Edits to a minibinder against a tail terminator protein

The starting design was a 70-residue minibinder that lay across the strands of its target, a tail terminator protein. All structures and binding effects described here are model predictions, and experiments might show something different.

Target sequence: MSTPAEEGYNTRLITGVGQLLDDEGIGVFATTGTYAADAWAVFIGLTPDQPDRAITLMTYPVEDTDLTSMITGLQVRFRGQRDPREVENTSDAVYNLLHMREHYRLNDVPVNLSWRQSGAWMGQDQNQRIERVENFYLRTERESPHLKL

Starting design: SRVVELKVSEDVGVEPLPGESFLTRFLANPPVQIRVLAQYGLRFEDVDELGLKRDPETGEYVLRVEFKDR

A model of the two together, with the target as the first chain:
Amino acid sequence: MSTPAEEGYNTRLITGVGQLLDDEGIGVFATTGTYAADAWAVFIGLTPDQPDRAITLMTYPVEDTDLTSMITGLQVRFRGQRDPREVENTSDAVYNLLHMREHYRLNDVPVNLSWRQSGAWMGQDQNQRIERVENFYLRTERESPHLKL
Amino acid sequence: SRVVELKVSEDVGVEPLPGESFLTRFLANPPVQIRVLAQYGLRFEDVDELGLKRDPETGEYVLRVEFKDR
């Protein structure tokens, strides 16, 4: 059996975020389990229709140079039920976890600093579920064979 | 904090997903937001909050950009 290449930088980073949210009790980053009724389920990429309370993670490039020091954008999308306070409280918890946090690791990716960049209310969906996004920038060190220290 | 409003065309390269409005898809798409802001000489890094609405009279989309305090 051949093994695929190691997980790439972006996969390691985003799964590291998912695990951090789980470790801190903000959300549940489960691979196979069921969710408690009031849990915030953590997903990567697309938000499933269920459960109602979801945190969806996505990364995007911000700064790529010839150096190992990079900025990767992290979008955190929150969907709750119709009371906006649960979305606000959950997004505040993520803010407190990530904003101006220094020198930590996400799935062995070093993060020198992370900070909130911007946010937006996205309104509500057809089931009156309220959505908000928060964007964070993560200053990381990325290993790649052609980058300089 | 400073606020500006910009016109946004639906053809800014945002492909809709099934069941998502243009507003939702745009607000969930920082790379497109970065590109649109750059067309107006604005930097995404200066942005604190974004909003998008459709003018019911004209059908045009208006992007509200609220900037961080200096």

The binder's second strand paired with the target through backbone hydrogen bonds from D48 and L50 to target G119. Binder D48 and E49 formed salt bridges with target R116, and E49 also reached target R132. Nearby, the binder loop residues F44 and K68 engaged target Q117.

On the binder's first helix, T24 and L27 rested against target M122, and A28 made a backbone hydrogen bond to target Q75. On its second helix, P30 and P31 lay against target Y60. Binder E20, in a loop, formed a salt bridge with target R77. Each step edited the best design so far, called the template.

Step 1. In the predictions, A28M appeared to compromise binding. Methionine kept the first helix's backbone hydrogen bond to target Q75 and added contacts with target R77 and M122. The extra packing did not explain the decline, and alanine was retained.

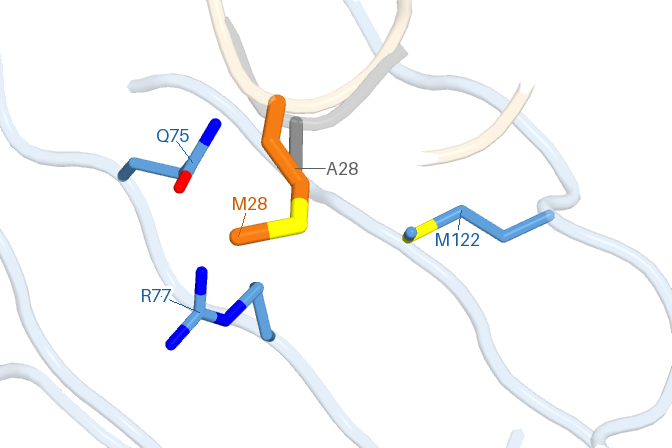
A28M beside target Q75, R77 and M122, with the old side chain gray, the new one orange and target residues blue. In every panel, a dashed line is a polar contact in that particular model; a bond that most other predictions lack is treated as absent in the text.

Step 2. Judged against the template, the F44M variant's predicted hold on the target was far firmer. Phenylalanine in this loop had touched target Q117 and Y137. Methionine gave up Y137 but kept both the packing and the backbone hydrogen bond at Q117, so a slimmer, more flexible side chain may simply have fitted better. The variant became the template.

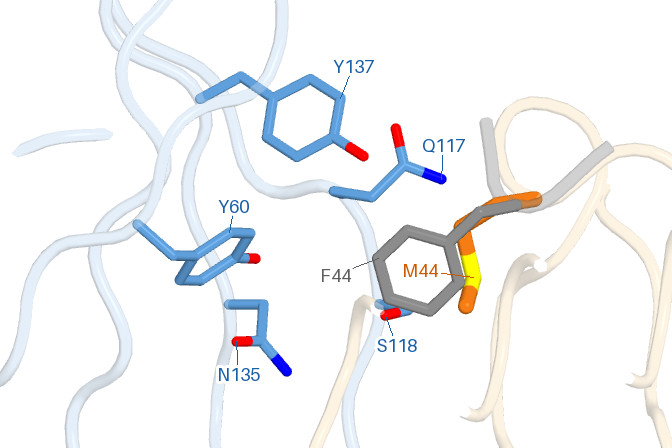
F44M with target Y60, Q117, S118, N135 and Y137.

Step 3. Together, M44Y and D46S severely compromised predicted affinity. Binder M44 had nestled against target Q117, which its loop neighbor D46 only grazed, and the variant could not be placed reliably on the target. Restoring an aromatic ring may have crowded the loop, but neither edit was isolated. Both were dropped.

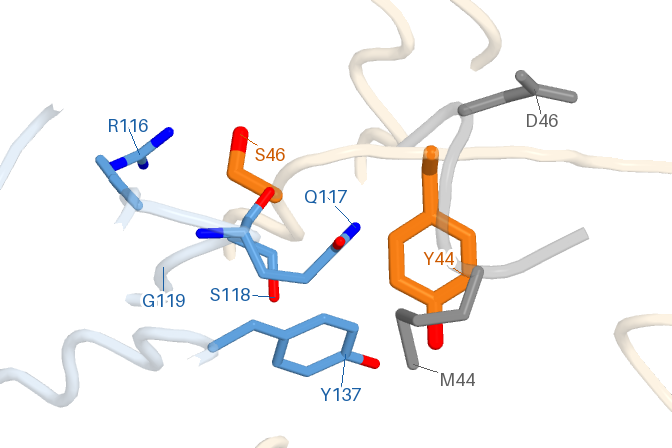
M44Y and D46S, laid onto the template's pose, with target R116, Q117, S118, G119 and Y137.

Step 4. Introducing E20S brought a steep decline in predicted binding. The loop glutamate had paired with target R77, and serine, short and uncharged, could not replace that salt bridge. No dependable bound arrangement emerged, suggesting that the charge pair helped to position the binder. E20 stayed.

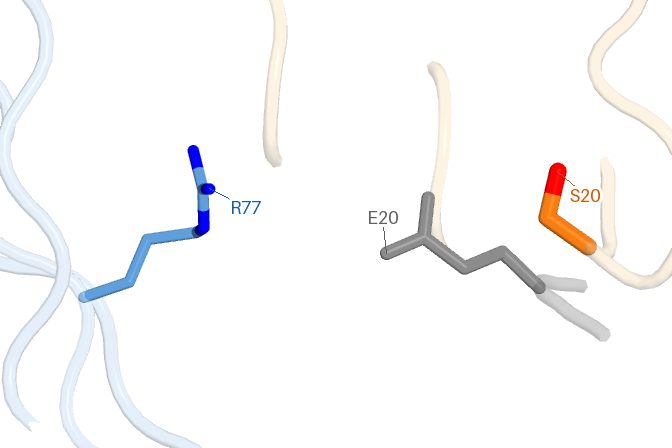
E20S beside target R77.

Step 5. The D48L variant was predicted to bind far less strongly than the template. On the second strand, aspartate had combined a salt bridge to target R116 with backbone hydrogen bonds to target R116 and G119. With leucine, the binder's placement became uncertain. Since leucine has the same backbone groups, the missing carboxylate was a likely cause, and D48 was kept.

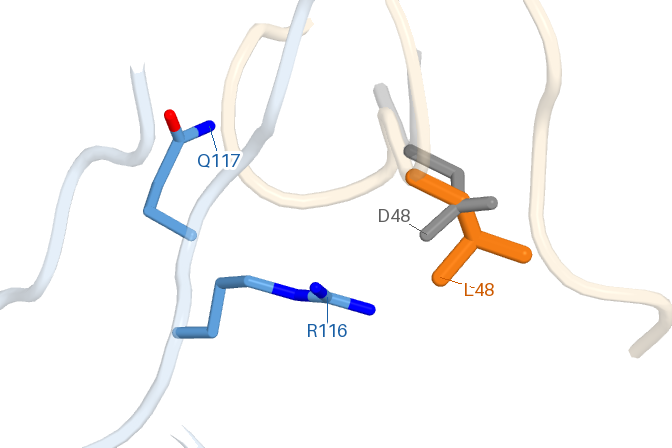
D48L beside target R116 and Q117.

Step 6. Owing to P30V, the modelled complex weakened greatly. Proline in the second helix had leaned on target Y60, whereas the valine variant had no well-defined seat. A proline ring both suits an aromatic face and restrains the backbone, and either property may have mattered. The edit was discarded.

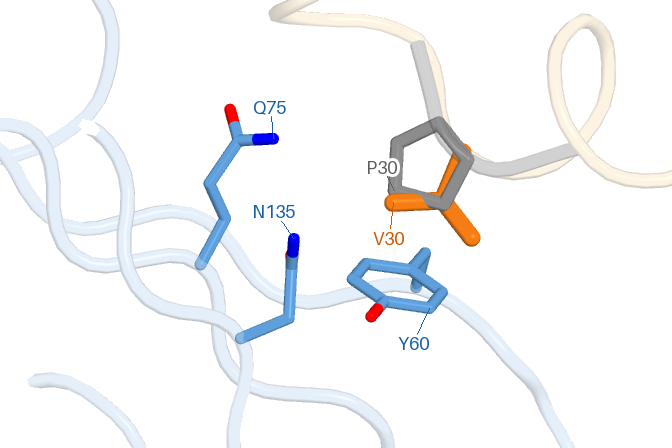
P30V with target Y60, Q75 and N135.

Step 7. By computation, E49Y appeared to impair binding severely. The strand glutamate had bridged target R116 and R132, and no trustworthy complex was obtained with tyrosine. Aromatic rings can stack against arginine, but here that seemed a poor substitute for negative charge. The template was unchanged.

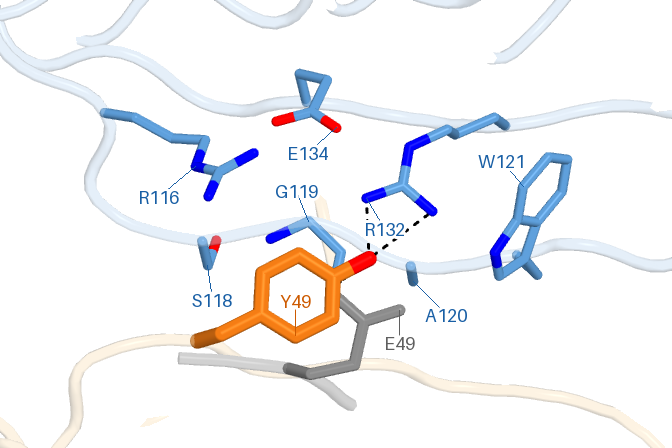
E49Y with target R116, W121, R132, E134 and their neighbors.

Step 8. Compared with the template, the K68H variant's predicted hold was neither firmer nor looser. Histidine in this loop preserved the hydrogen bond that lysine had made to the backbone of target Q117, so a different donor apparently sufficed. With nothing gained, K68 remained.

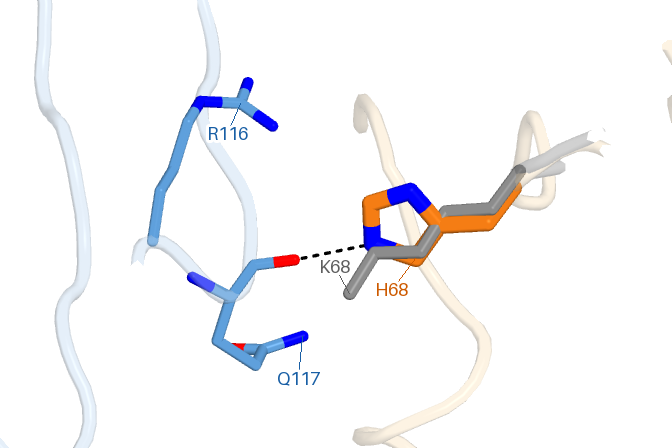
K68H beside target R116 and Q117.

Step 9. The E49D edit sharply reduced computed affinity. Aspartate kept the charge that had served target R116 and R132, yet the variant's position on the target was unresolved. Being one methylene shorter, it probably could not reach both arginines as glutamate had. The edit was set aside.

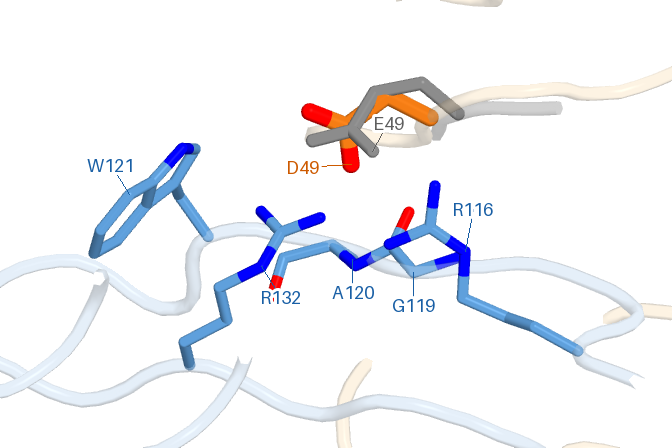
E49D with target R116, G119, A120, W121 and R132.

Step 10. Introducing M44Y with E45D produced a large fall in predicted binding. Binder M44 had lain against target Q117, while E45 in the same loop only skirted that residue. No convincing fit was found, and neither edit was kept. Tyrosine was the common factor with step 3, which made it the likelier cause, although it was never tried alone.

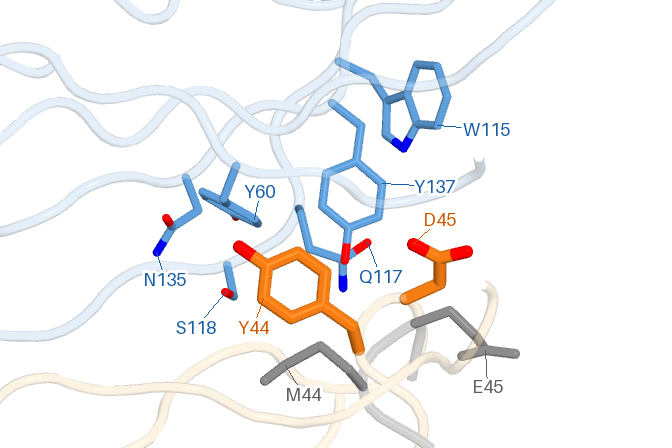
M44Y and E45D, laid onto the template's pose, with target Y60, W115, Q117, S118, N135 and Y137.

Step 11. The E49K variant was expected to bind much less strongly than the template. The edit put a positive charge where glutamate had paired with target R116 and R132, and the bound geometry became doubtful. Repulsion was plausible, though the tyrosine and aspartate variants suggested that losing glutamate was damaging enough. E49 was retained.

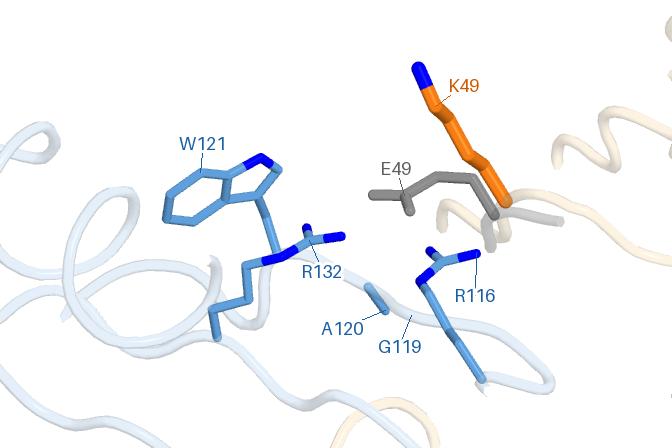
E49K, laid onto the template's pose, with target R116, G119, A120, W121 and R132.

Step 12. With I34R and L52M together, the modelled complex strengthened. Isoleucine on the second helix had made no lasting contact, whereas the longer, polar arginine formed a hydrogen bond to target Y137. Binder position 52, on the second strand, had no stable partner on the target before or after. The new bond offered a reasonable explanation, but the gain could be credited only to the pair, and both edits entered the template.

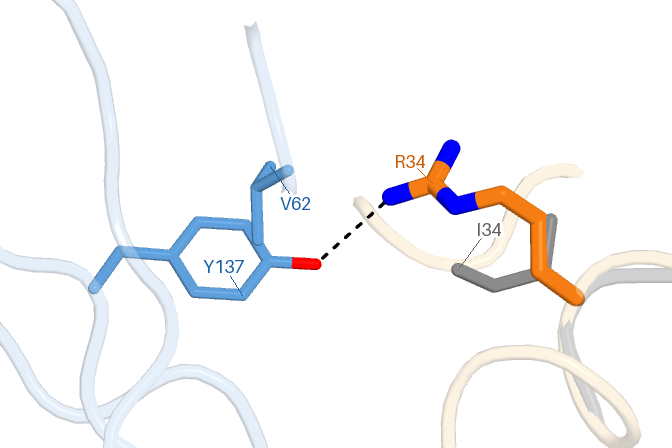
I34R beside target V62 and Y137.

Step 13. In the model, K68V appeared to compromise binding badly. Valine's side chain could not donate lysine's hydrogen bond to the backbone of target Q117, and the variant lacked a reliable placement. Taken with the tolerance of histidine, this suggested that the loop needed a donor with enough reach. Lysine stayed.

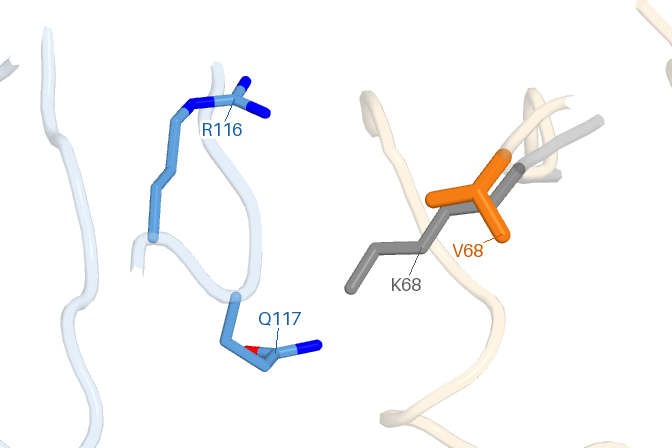
K68V beside target R116 and Q117.

Step 14. Set against the template, the variant carrying T24M and L50F had a far looser predicted hold. Locally little changed: binder residue 24 still touched target M122, and residue 50 kept its backbone pairing with target G119. Elsewhere, binder A28 gained contact with target M122, but E20 lost its salt bridge to target R77 and L27 lost a contact it had by then with target A120. One or both larger side chains may have shifted the binder, and neither was carried forward.

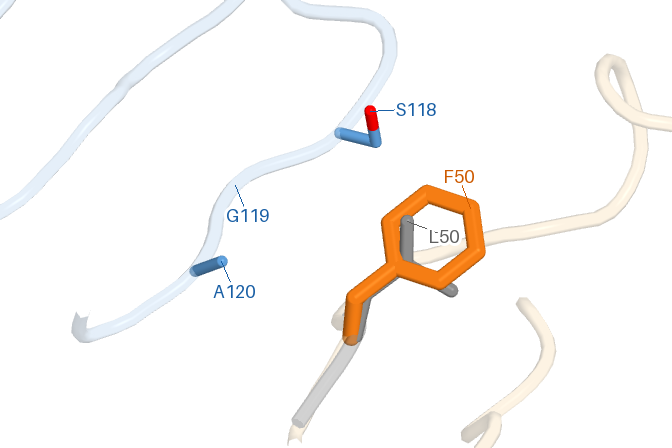
L50F with target S118, G119 and A120.

Step 15. The L23E edit boosted predicted affinity for the target. Leucine on the first helix had only brushed target M122, and glutamate made no persistent contact, so the contacts did not explain the gain. A charged side chain may have been better suited to the rim of the interface. This variant became the template.

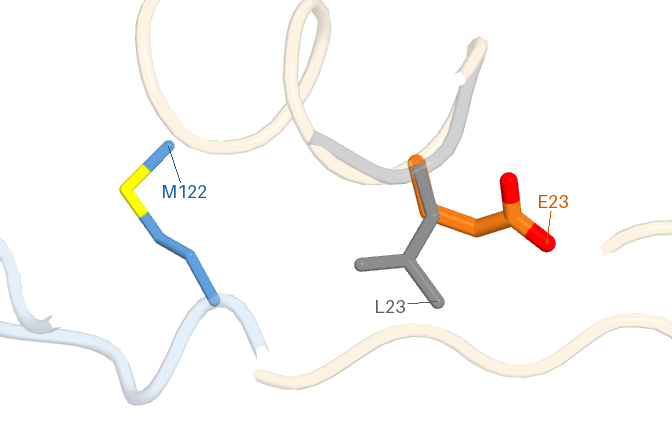
L23E near target M122.

Step 16. Introducing V32A gave no appreciable shift in predicted binding. Neither side chain engaged the target steadily from this position on the second helix, consistent with a site outside the interface. The template kept valine.

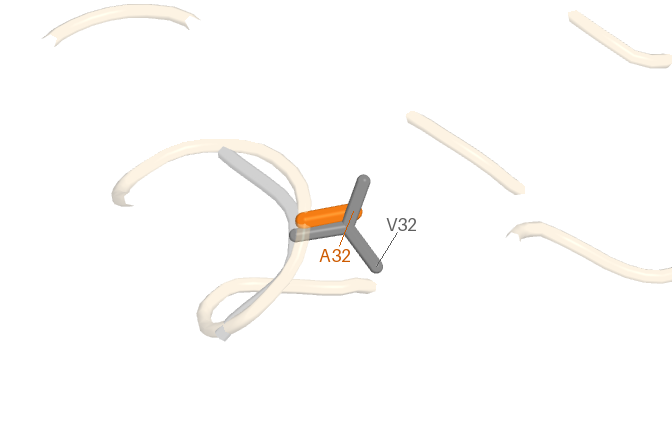
V32A, with no target residue close enough to be drawn.

Step 17. The variant with P31H and E45T was computed to bind far less strongly than the template. Binder P31, on the second helix, no longer had a stable contact, and histidine there reached target P61. In the loop, threonine made a backbone hydrogen bond to target Q117, where glutamate had only skimmed Q117 and Y137. Meanwhile, binder E20, T24 and L27 lost their respective contacts with target R77, M122 and A120. The local gains seemed to come at the expense of the first helix's seating, and both edits were dropped.

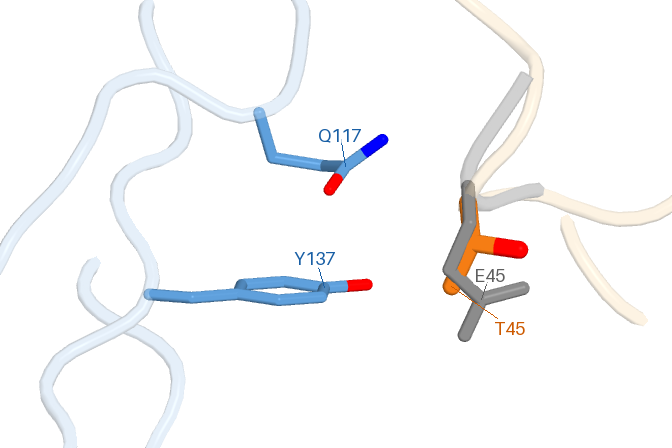
E45T beside target Q117 and Y137.

Step 18. With R25D, the modelled complex held about as well as before. Arginine on the binder's first helix had sat close to the like charge of target R77. Aspartate removed that apparent conflict but formed no steady contact of its own, suggesting that the repulsion had cost little. R25 remained.

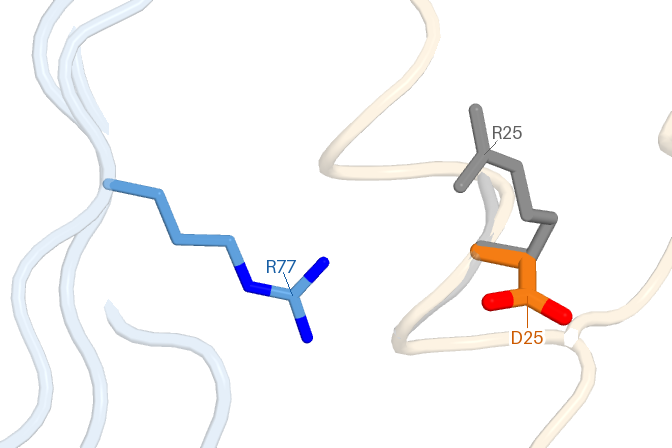
R25D near target R77.

The best design overall was the template from step 15, which carried L23E, I34R, F44M and L52M. It was predicted to bind far better than the starting design, and its interface was modelled with confidence.

Final design: SRVVELKVSEDVGVEPLPGESFETRFLANPPVQRRVLAQYGLRMEDVDELGMKRDPETGEYVLRVEFKDR

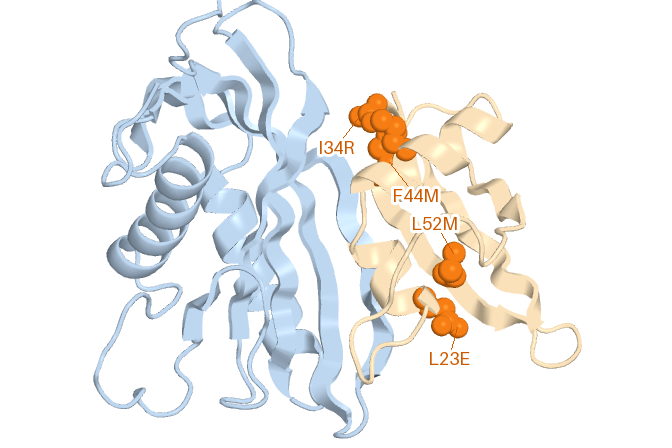
The whole final complex, with the target pale blue, the binder pale orange and the side chains that differ from the start as orange spheres.

The predictions favored a binder that paired its strand with target G119, through the backbones of D48 and L50, and met the target's arginines with acidic side chains: E20 for R77, D48 for R116, and E49 for both R116 and R132. At binder position 49, length seemed to matter as well as charge, since even aspartate could not stand in for glutamate.

Around target Q117, they favored flexible methionine over an aromatic ring at binder position 44, and a hydrogen-bond donor such as lysine or histidine at 68. Proline at binder position 30 suited target Y60, while T24, L27 and a small A28 seated the first helix against target M122, A120 and Q75. Binder R34, reaching target Y137, was favored in company with M52, and glutamate was preferred to leucine at the peripheral position 23.

The changes to avoid, on these predictions, were removing or shortening the salt-bridging acids, substituting valine at binder position 30 or 68, and adding bulk or new contacts at the cost of those made by E20 and the first helix.